Fitting an antibody to an MmcQ/YjbR family protein

A phenylalanine sat on a strand of our target, in the path of loops from both chains of an antibody Fv. That target was an MmcQ/YjbR family DNA-binding protein from an unclassified Leucobacter. All the structures and effects I describe came from comparing computed models of the interface, and none was measured.

The target sequence, possibly a single domain: MTANTLRELITIPWLDELVVKLPGAVTFVKPEWDAYILAVGTKQFARLGEDGEGVPSITLKGDPHENEALRQAYPEVVPGYYSHKVHWNTIRFVPDATIPEERVRELIEHAYEIVFGSLSKKLQAELSRDSAT

The starting antibody: VH: EVQLVESGGSVVQPGRALRLSCAASGITISNIILYWVRQAPGKGLEWLGVIVGRGGRTYYADSVKGRFTISRDNSKNTLYLQMNSLRIEDTAVYYCAKLEYVELFDDDIEDVWGQGTTVTVSS VL: QSVLTQPRSVSGSPGQSVTISCTGTSSDVGDDTLVSWYQQHPGKAPKFMIYDTSKRASGVPDRFSGSKSGNTASLIISGLQAEDEADYYCSSARSLISAVFGGGTQLTVL

Predicted structure:
Amino acid sequence: MTANTLRELITIPWLDELVVKLPGAVTFVKPEWDAYILAVGTKQFARLGEDGEGVPSITLKGDPHENEALRQAYPEVVPGYYSHKVHWNTIRFVPDATIPEERVRELIEHAYEIVFGSLSKKLQAELSRDSAT
Amino acid sequence: EVQLVESGGSVVQPGRALRLSCAASGITISNIILYWVRQAPGKGLEWLGVIVGRGGRTYYADSVKGRFTISRDNSKNTLYLQMNSLRIEDTAVYYCAKLEYVELFDDDIEDVWGQGTTVTVSS
Amino acid sequence: QSVLTQPRSVSGSPGQSVTISCTGTSSDVGDDTLVSWYQQHPGKAPKFMIYDTSKRASGVPDRFSGSKSGNTASLIISGLQAEDEADYYCSSARSLISAVFGGGTQLTVL
Repeated sequence: MTANTLRELITIPWLDELVVKLPGAVTFVKPEWDAYILAVGTKQFARLGEDGEGVPSITLKGDPHENEALRQAYPEVVPGYYSHKVHWNTIRFVPDATIPEERVRELIEHAYEIVFGSLSKKLQAELSRDSAT
Repeated sequence: EVQLVESGGSVVQPGRALRLSCAASGITISNIILYWVRQAPGKGLEWLGVIVGRGGRTYYADSVKGRFTISRDNSKNTLYLQMNSLRIEDTAVYYCAKLEYVELFDDDIEDVWGQGTTVTVSS
Repeated sequence: QSVLTQPRSVSGSPGQSVTISCTGTSSDVGDDTLVSWYQQHPGKAPKFMIYDTSKRASGVPDRFSGSKSGNTASLIISGLQAEDEADYYCSSARSLISAVFGGGTQLTVL
């Protein structure tokens, strides 16, 4: 693996490039939380910010079973901060994190799929037609 | 303290153009989501449009689409509403606002509105 | 013309409860939507009161509450006070980029 850390790789521009490919997804800063929000419909599916200890992190929606398996596999993955603990994980950008950037990308895309899929089919169709690419 | 201050409202004739400004302080506007809302005299609130995210994508209500344009100048920390082909029915107080339309886990939610700027379209 | 229908006016005496309704289609008030309530005193900007149907904004007294059933959202104000005399607007969004306001309700106290 190269010398780049997750903190250096998972940036706001990196997130924007990922999200532009997701139908109906938007990104914005929520300054009250000091966070960068990824959302579809009226629901967030991920946020870049800090955990309760001030550690840079990404918090994202996931499947309960996969969330648990990730926490067992990676010490930097913990139950979601400021979120429902079963459905959300936080990935802490600590210097010794081993979770690959590609895995984080897949988890963000999966978070989007979970939230988008929870919307009514009518709203899913509306958001897919409203994509600007 | 986060503040939004609208300016640029005036009396103009139908068919003319006018640009409103919304100066922000206590917050950097480059990546946040901001709305324009208006209120005609004696009438209710009307959502007009929004600018979203780092790329500054904009979306509009059907009533103003094609005539109004939202933009921002990050170096001046200012949001704009360019209004073209003004009509008498565009007479209103215009607000810029930071509104919350995201489902939240925390209950610490505040909106921010400017004081409004008045546009009167009359012959 | 608003897609969210509110009564034009409601009234109540101090100490009573009033309910302000906000009705739309399932697309406008249904399961996918985030419904909010705003208070506006004369000459003032609106103030956020309730979001996501029933959650009170910061500093809003607990006598303000909200609910939603079917295609109707409701703002309930209990223990009515003179300062509650204002206009009230519901707002509904299906997404961050698509929102509407109701026509507004004038609340008169006494």

Numbering is sequential along each chain, with H: marking the heavy chain, L: the light chain, and no prefix the target. A script chose the substitutions, always building on the best design so far.

We began with L:Asp32Ile, L:Ser95Phe and L:Leu96Tyr, which the model suggested would greatly loosen binding. In CDR-L1, L:Asp32 had hydrogen-bonded to Ser120, something isoleucine's side chain cannot do. In CDR-L3, L:Ser95 had rested on Gly41, while L:Leu96 had covered Val26 and Phe28 and made a backbone hydrogen bond with Gly41. The mutant could not be placed reliably, so any crowding by the new rings remained conjecture.

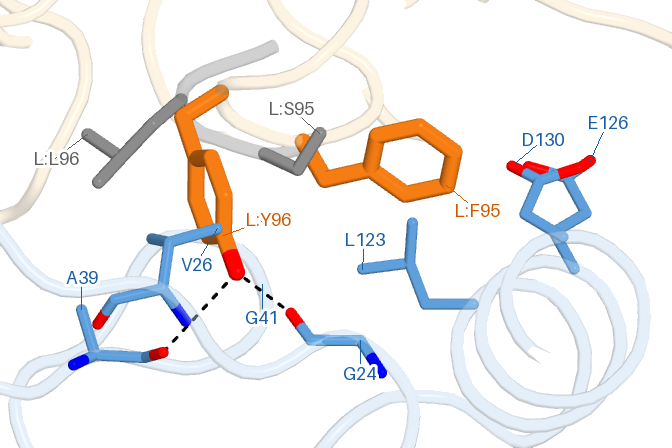
L:Leu96Tyr and L:Ser95Phe near Val26, Gly41 and Leu123, with old side chains gray, new ones orange and target residues blue. These views use one predicted model apiece and draw its polar contacts as dashes; the discussion ignores those that don't recur across predictions.

Next came H:Ile33Trp in CDR-H1, a large predicted regression from the starting design. Isoleucine had leaned on Phe28. Tryptophan kept that contact, reached Val26 and hydrogen-bonded to the backbone of Thr27, while H:Arg57 left Ala132. The added contacts did not explain the result, though the bulky ring may have strained the fit.

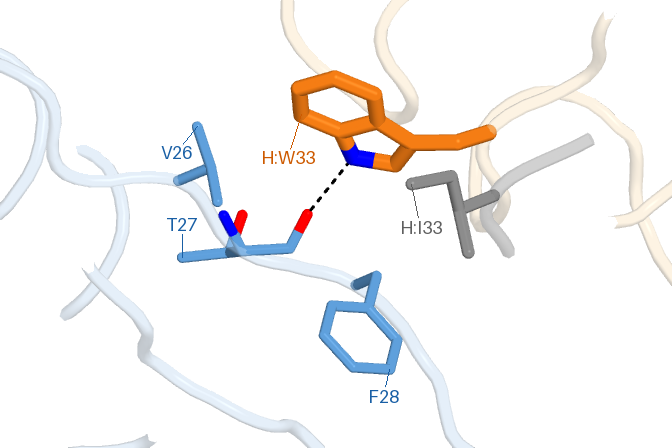
H:Ile33Trp beside Val26, Thr27 and Phe28.

For H:Lys98Tyr, H:Val102Phe and H:Glu103Gln, all in CDR-H3, the prediction was a severe impairment. H:Tyr98 traded a salt bridge with Glu32 for a hydrogen bond. H:Gln103 lost both the salt bridge to Lys43 and the backbone bond to Thr42, and H:Phe102 merely kept valine's contact with Phe28. H:Phe105 also slipped off Trp88. Removing the charge pairs plausibly hurt, but no substitution was tested alone.

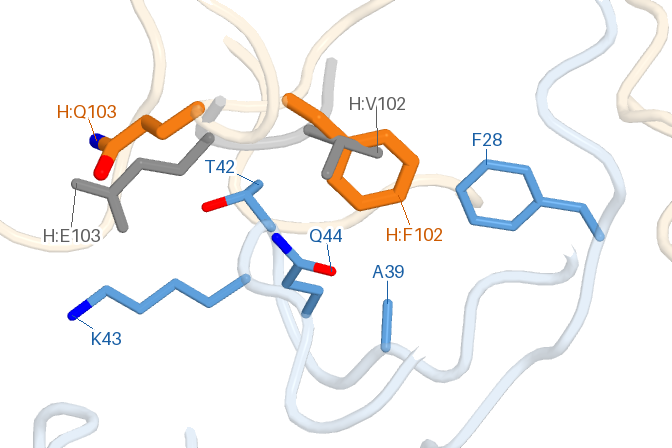
H:Val102Phe and H:Glu103Gln near Phe28, Thr42 and Lys43.

With H:Gly53Thr, L:Asp32Asn and L:Ile97His, modeled affinity seemed far lower than at the start. H:Gly53, in CDR-H2, had only grazed Thr27, and L:Ile97, in CDR-L3, had only grazed Val26. Again no trustworthy complex emerged. Both such mutants had replaced L:Asp32, which hinted that its hold on Ser120 mattered, without proving it.

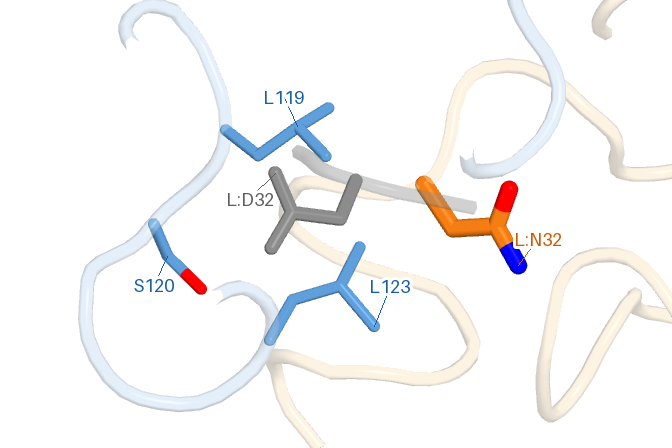
L:Asp32Asn near Leu119, Ser120 and Leu123, with the mutant laid onto the earlier design's pose.

The modeled complex suggested that H:Arg57Trp, H:Glu103Thr and L:Leu96Ile loosened binding. In CDR-H2, position 57 shifted from Ala132 to Thr133, at the target's very end. H:Thr103 kept the backbone bond to Thr42 but had no charge to offer Lys43. L:Ile96 still covered Val26 and Phe28 but lost its backbone bond with Gly41, perhaps because branching close to the main chain altered the loop.

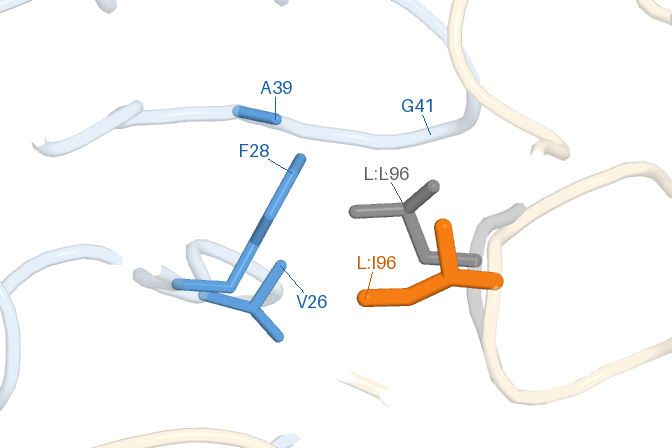
L:Leu96Ile among Val26, Phe28, Ala39 and Gly41.

Then came H:Asp106Tyr, L:Ser95Val and L:Ala99Val, a predicted improvement on the starting design. In CDR-H3, aspartate had scarcely reached Trp33 and Tyr82, whereas tyrosine settled against both. L:Val95 lay on Gly41 as serine had, and L:Val99 made no lasting contact. An aromatic ring meeting an aromatic patch was the likeliest explanation, although it was not isolated. All three were carried forward.

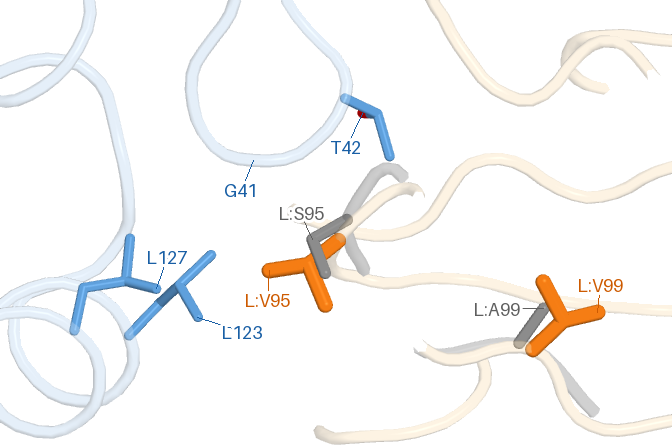
L:Ser95Val and L:Ala99Val, with Gly41, Thr42, Leu123 and Leu127.

For H:Ile32Val, L:Val95Ile and L:Leu96Gly, the model pointed to a severe impairment relative to this new best. In CDR-H1, the shorter H:Val32 held Pro31 but let go of Val29. L:Ile95 left Gly41, and L:Gly96 gave up Val26, Phe28 and the backbone bond. H:Glu103 lost its salt bridge too. New CDR-H2 contacts apparently could not make up for so much lost hydrophobic cover.

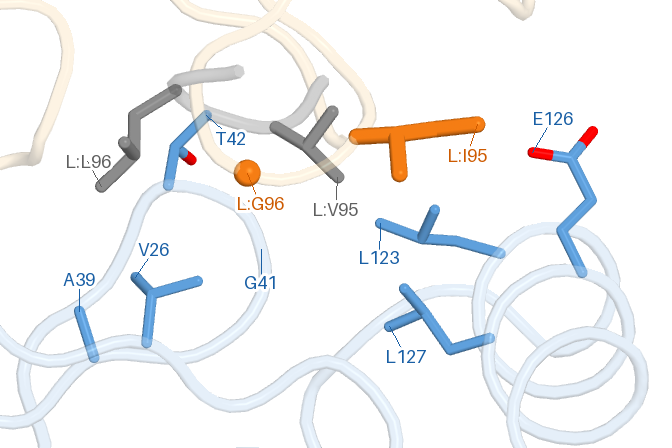
L:Leu96Gly and L:Val95Ile near Val26, Gly41, Glu126 and Leu127.

With H:Ile32Asp, H:Tyr101Phe and H:Tyr106Asp, computed affinity looked far lower than for the best design so far. H:Asp32 lost isoleucine's packing on Val29 and Pro31, nonpolar partners ill suited to a carboxylate. H:Asp106 hydrogen-bonded to Trp33 but left Tyr82, and position 101 in CDR-H3 still only brushed Thr42. H:Ile27 also came off Pro31, and H:Lys98 lost its salt bridge, so the disturbance seemed to spread.

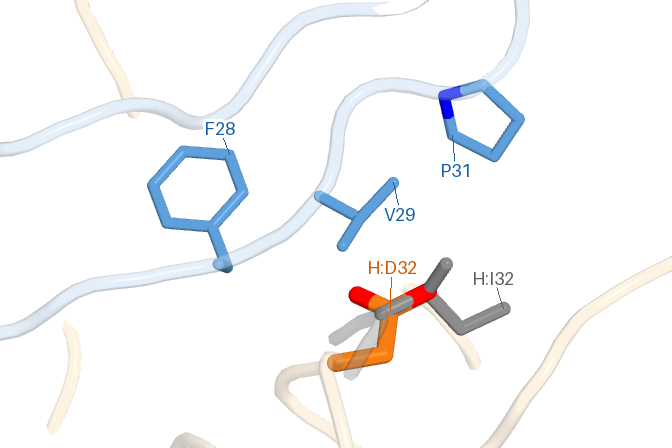
H:Ile32Asp beside Phe28, Val29 and Pro31.

The model suggested that H:Asn31Gly, in CDR-H1, tightened binding. Asparagine had packed against Val29 and made a backbone hydrogen bond with it. Glycine kept just the bond, while H:Arg54 gained Tyr36 and H:Lys98 left Pro31. Perhaps glycine's flexibility let the loop sit more comfortably along the strand. This mutant became the best design so far.

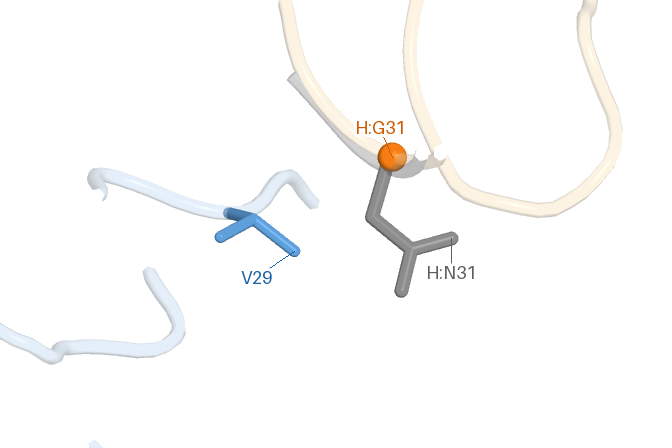
H:Asn31Gly next to Val29.

Next was H:Tyr101Leu, with essentially no predicted change from that design. Either residue only skimmed Thr42, so the ring presumably contributed little. Elsewhere, H:Glu100 drew near the like-charged Glu32, and L:Val95 eased off Gly41. The substitution was not kept at this step.

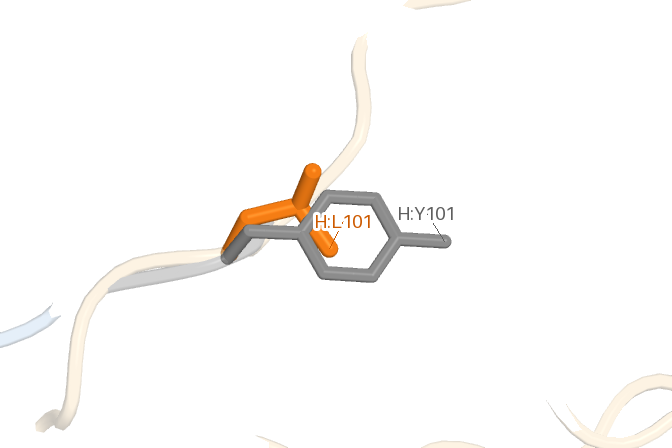
H:Tyr101Leu, with no target residue close enough to be drawn.

For H:Gly53Phe, the prediction was an impairment. Where glycine had hardly met the target, phenylalanine packed against Asp16, Val19, Val20, Val26 and Thr27 and made a backbone bond with Thr27. But H:Arg54 exchanged its Asp16 salt bridge for backbone hydrogen bonds, and H:Tyr106 left Trp33. Making room for the ring may have cost more than its contacts returned.

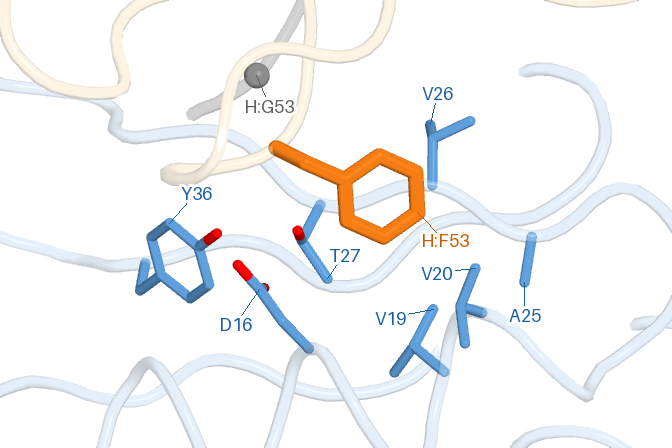
H:Gly53Phe among Asp16, Val19, Val20, Val26 and Thr27.

With H:Ile32Val, H:Ile33Leu and L:Leu96Tyr, predicted affinity appeared lower than for the best design so far. H:Val32 again lost Val29, while H:Leu33 stayed on Phe28. L:Tyr96 kept Val26 but lost Phe28 and the backbone bond with Gly41. CDR-H3 picked up Arg47 and more of Trp33, yet thinner packing along the strand probably outweighed that.

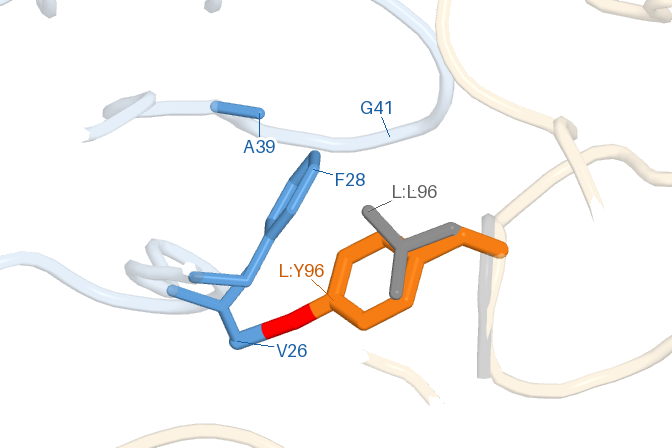
L:Leu96Tyr near Val26, Phe28, Ala39 and Gly41.

The modeled complex suggested that H:Tyr101Leu, H:Val102Leu and H:Ile109Ala, all in CDR-H3, tightened binding. H:Val102 had packed only on Phe28, but the longer leucine also reached Trp33, Ile37, Lys43 and Gln44. H:Tyr101Leu alone had been neutral, and position 109 had no stable contact before or after, so I inferred that H:Leu102 filling a partly hydrophobic hollow was the likeliest cause. The gain came even though H:Glu103 traded its Lys43 salt bridge for packing and H:Tyr106 left Trp33. All three were carried forward.

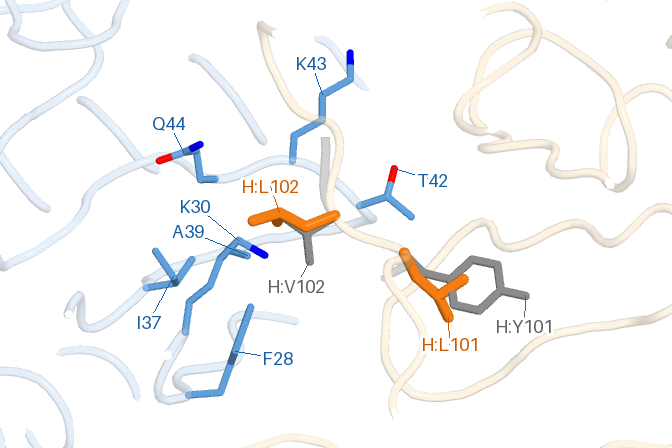
H:Val102Leu and H:Tyr101Leu, with Phe28, Ile37, Lys43 and Gln44.

Then came L:Arg94Asn in CDR-L3, with no real change predicted from this new best. Asparagine kept the contact with Leu123 but gave up the salt bridge to Glu126. Charge pairs exposed to water often contribute little, which may have been the case here. The arginine stayed.

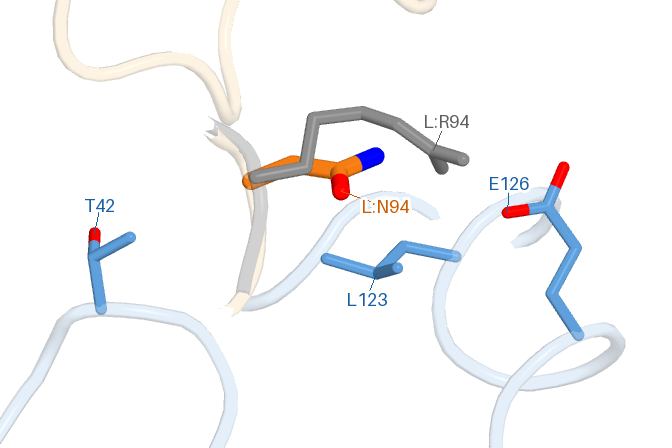
L:Arg94Asn near Thr42, Leu123 and Glu126.

For H:Leu104Thr in CDR-H3, the model indicated a probable wash. Threonine rested on Trp33 as leucine had, and H:Leu102 picked up Lys30. A smaller, more polar side chain was apparently enough to meet this ring. The leucine stayed.

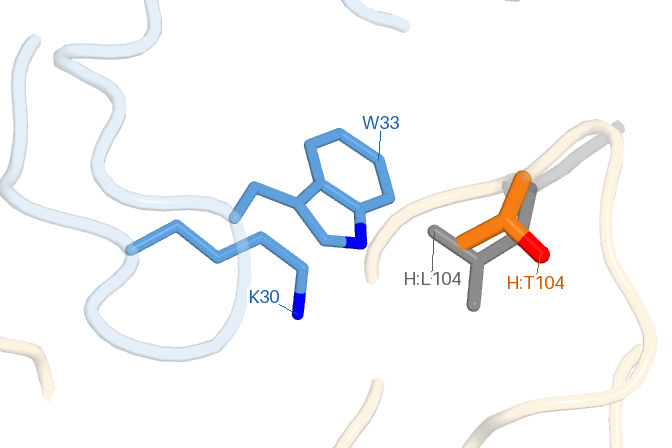
H:Leu104Thr beside Lys30 and Trp33.

With H:Leu102His, L:Val95Phe and L:Leu96Ser, modeled affinity seemed far lower than for the best design so far. The polar H:His102 held Phe28 and Thr42 but lost Trp33, Ile37, Lys43 and Gln44. L:Ser96 restored the backbone bond to Gly41, which had lapsed by then, but surrendered leucine's packing on Phe28 and Thr42. L:Phe95 reached Leu123, Glu126 and Leu127, while L:Arg94 left Leu123. Contacts on that helix apparently could not replace the leucines around Phe28.

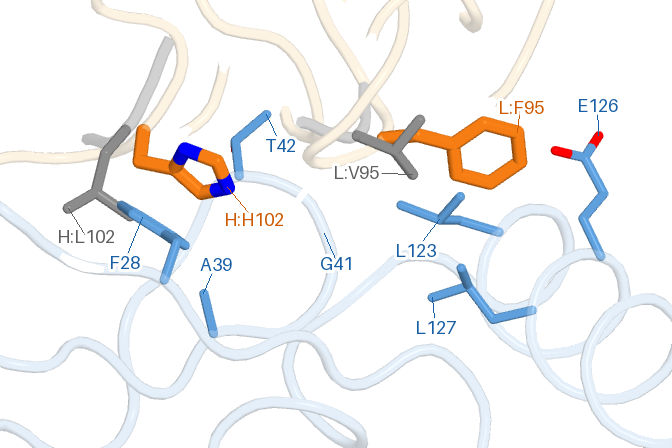
L:Val95Phe and H:Leu102His near Phe28, Thr42, Leu123 and Leu127.

The best design overall therefore carried H:Asn31Gly, H:Tyr101Leu, H:Val102Leu, H:Asp106Tyr, H:Ile109Ala, L:Ser95Val and L:Ala99Val. It was predicted to bind far better than the start, with a confidently modeled interface.

Its sequence: VH: EVQLVESGGSVVQPGRALRLSCAASGITISGIILYWVRQAPGKGLEWLGVIVGRGGRTYYADSVKGRFTISRDNSKNTLYLQMNSLRIEDTAVYYCAKLELLELFYDDAEDVWGQGTTVTVSS VL: QSVLTQPRSVSGSPGQSVTISCTGTSSDVGDDTLVSWYQQHPGKAPKFMIYDTSKRASGVPDRFSGSKSGNTASLIISGLQAEDEADYYCSSARVLISVVFGGGTQLTVL

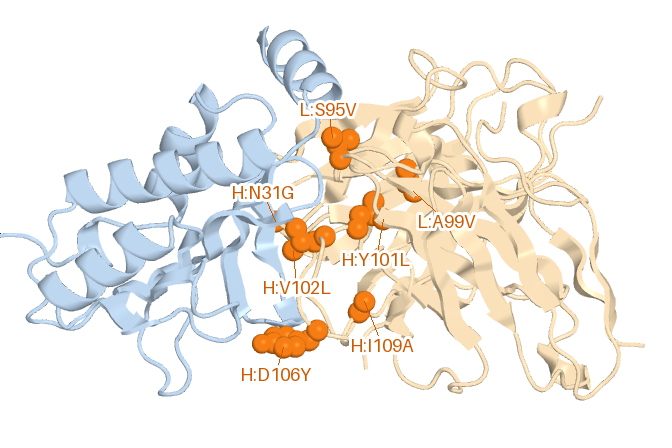
The whole final complex, with the target pale blue, the binder pale orange and side chains that differ from the start as orange spheres.

So what did this target want? The predictions favored medium-sized aliphatic side chains around Phe28: H:Ile33, L:Leu96 and H:Leu102, the last reaching toward Ile37. Every mutant that replaced L:Leu96 fared worse, though always alongside other substitutions. Further along the strand, the models favored H:Ile32 over Val29 and Pro31, with H:Gly31 offering just its backbone. At the aromatic patch they favored rings, with H:Tyr106 on Tyr82 and H:Phe105 on Trp88.

The preferred design also kept L:Asp32 bonded to Ser120, H:Glu103 backbone-bonded to Thr42, and salt bridges from H:Arg54 to Asp16, H:Lys98 to Glu32 and H:Glu100 to Lys30, although none of these was tested alone. The charge pairs with Lys43 and Glu126 looked dispensable, and H:101 and H:104 tolerated change. What the predictions discouraged was a large ring at H:33 or H:53, however much it touched, and, less directly, trimming or making polar the side chains that covered Phe28 and Val29.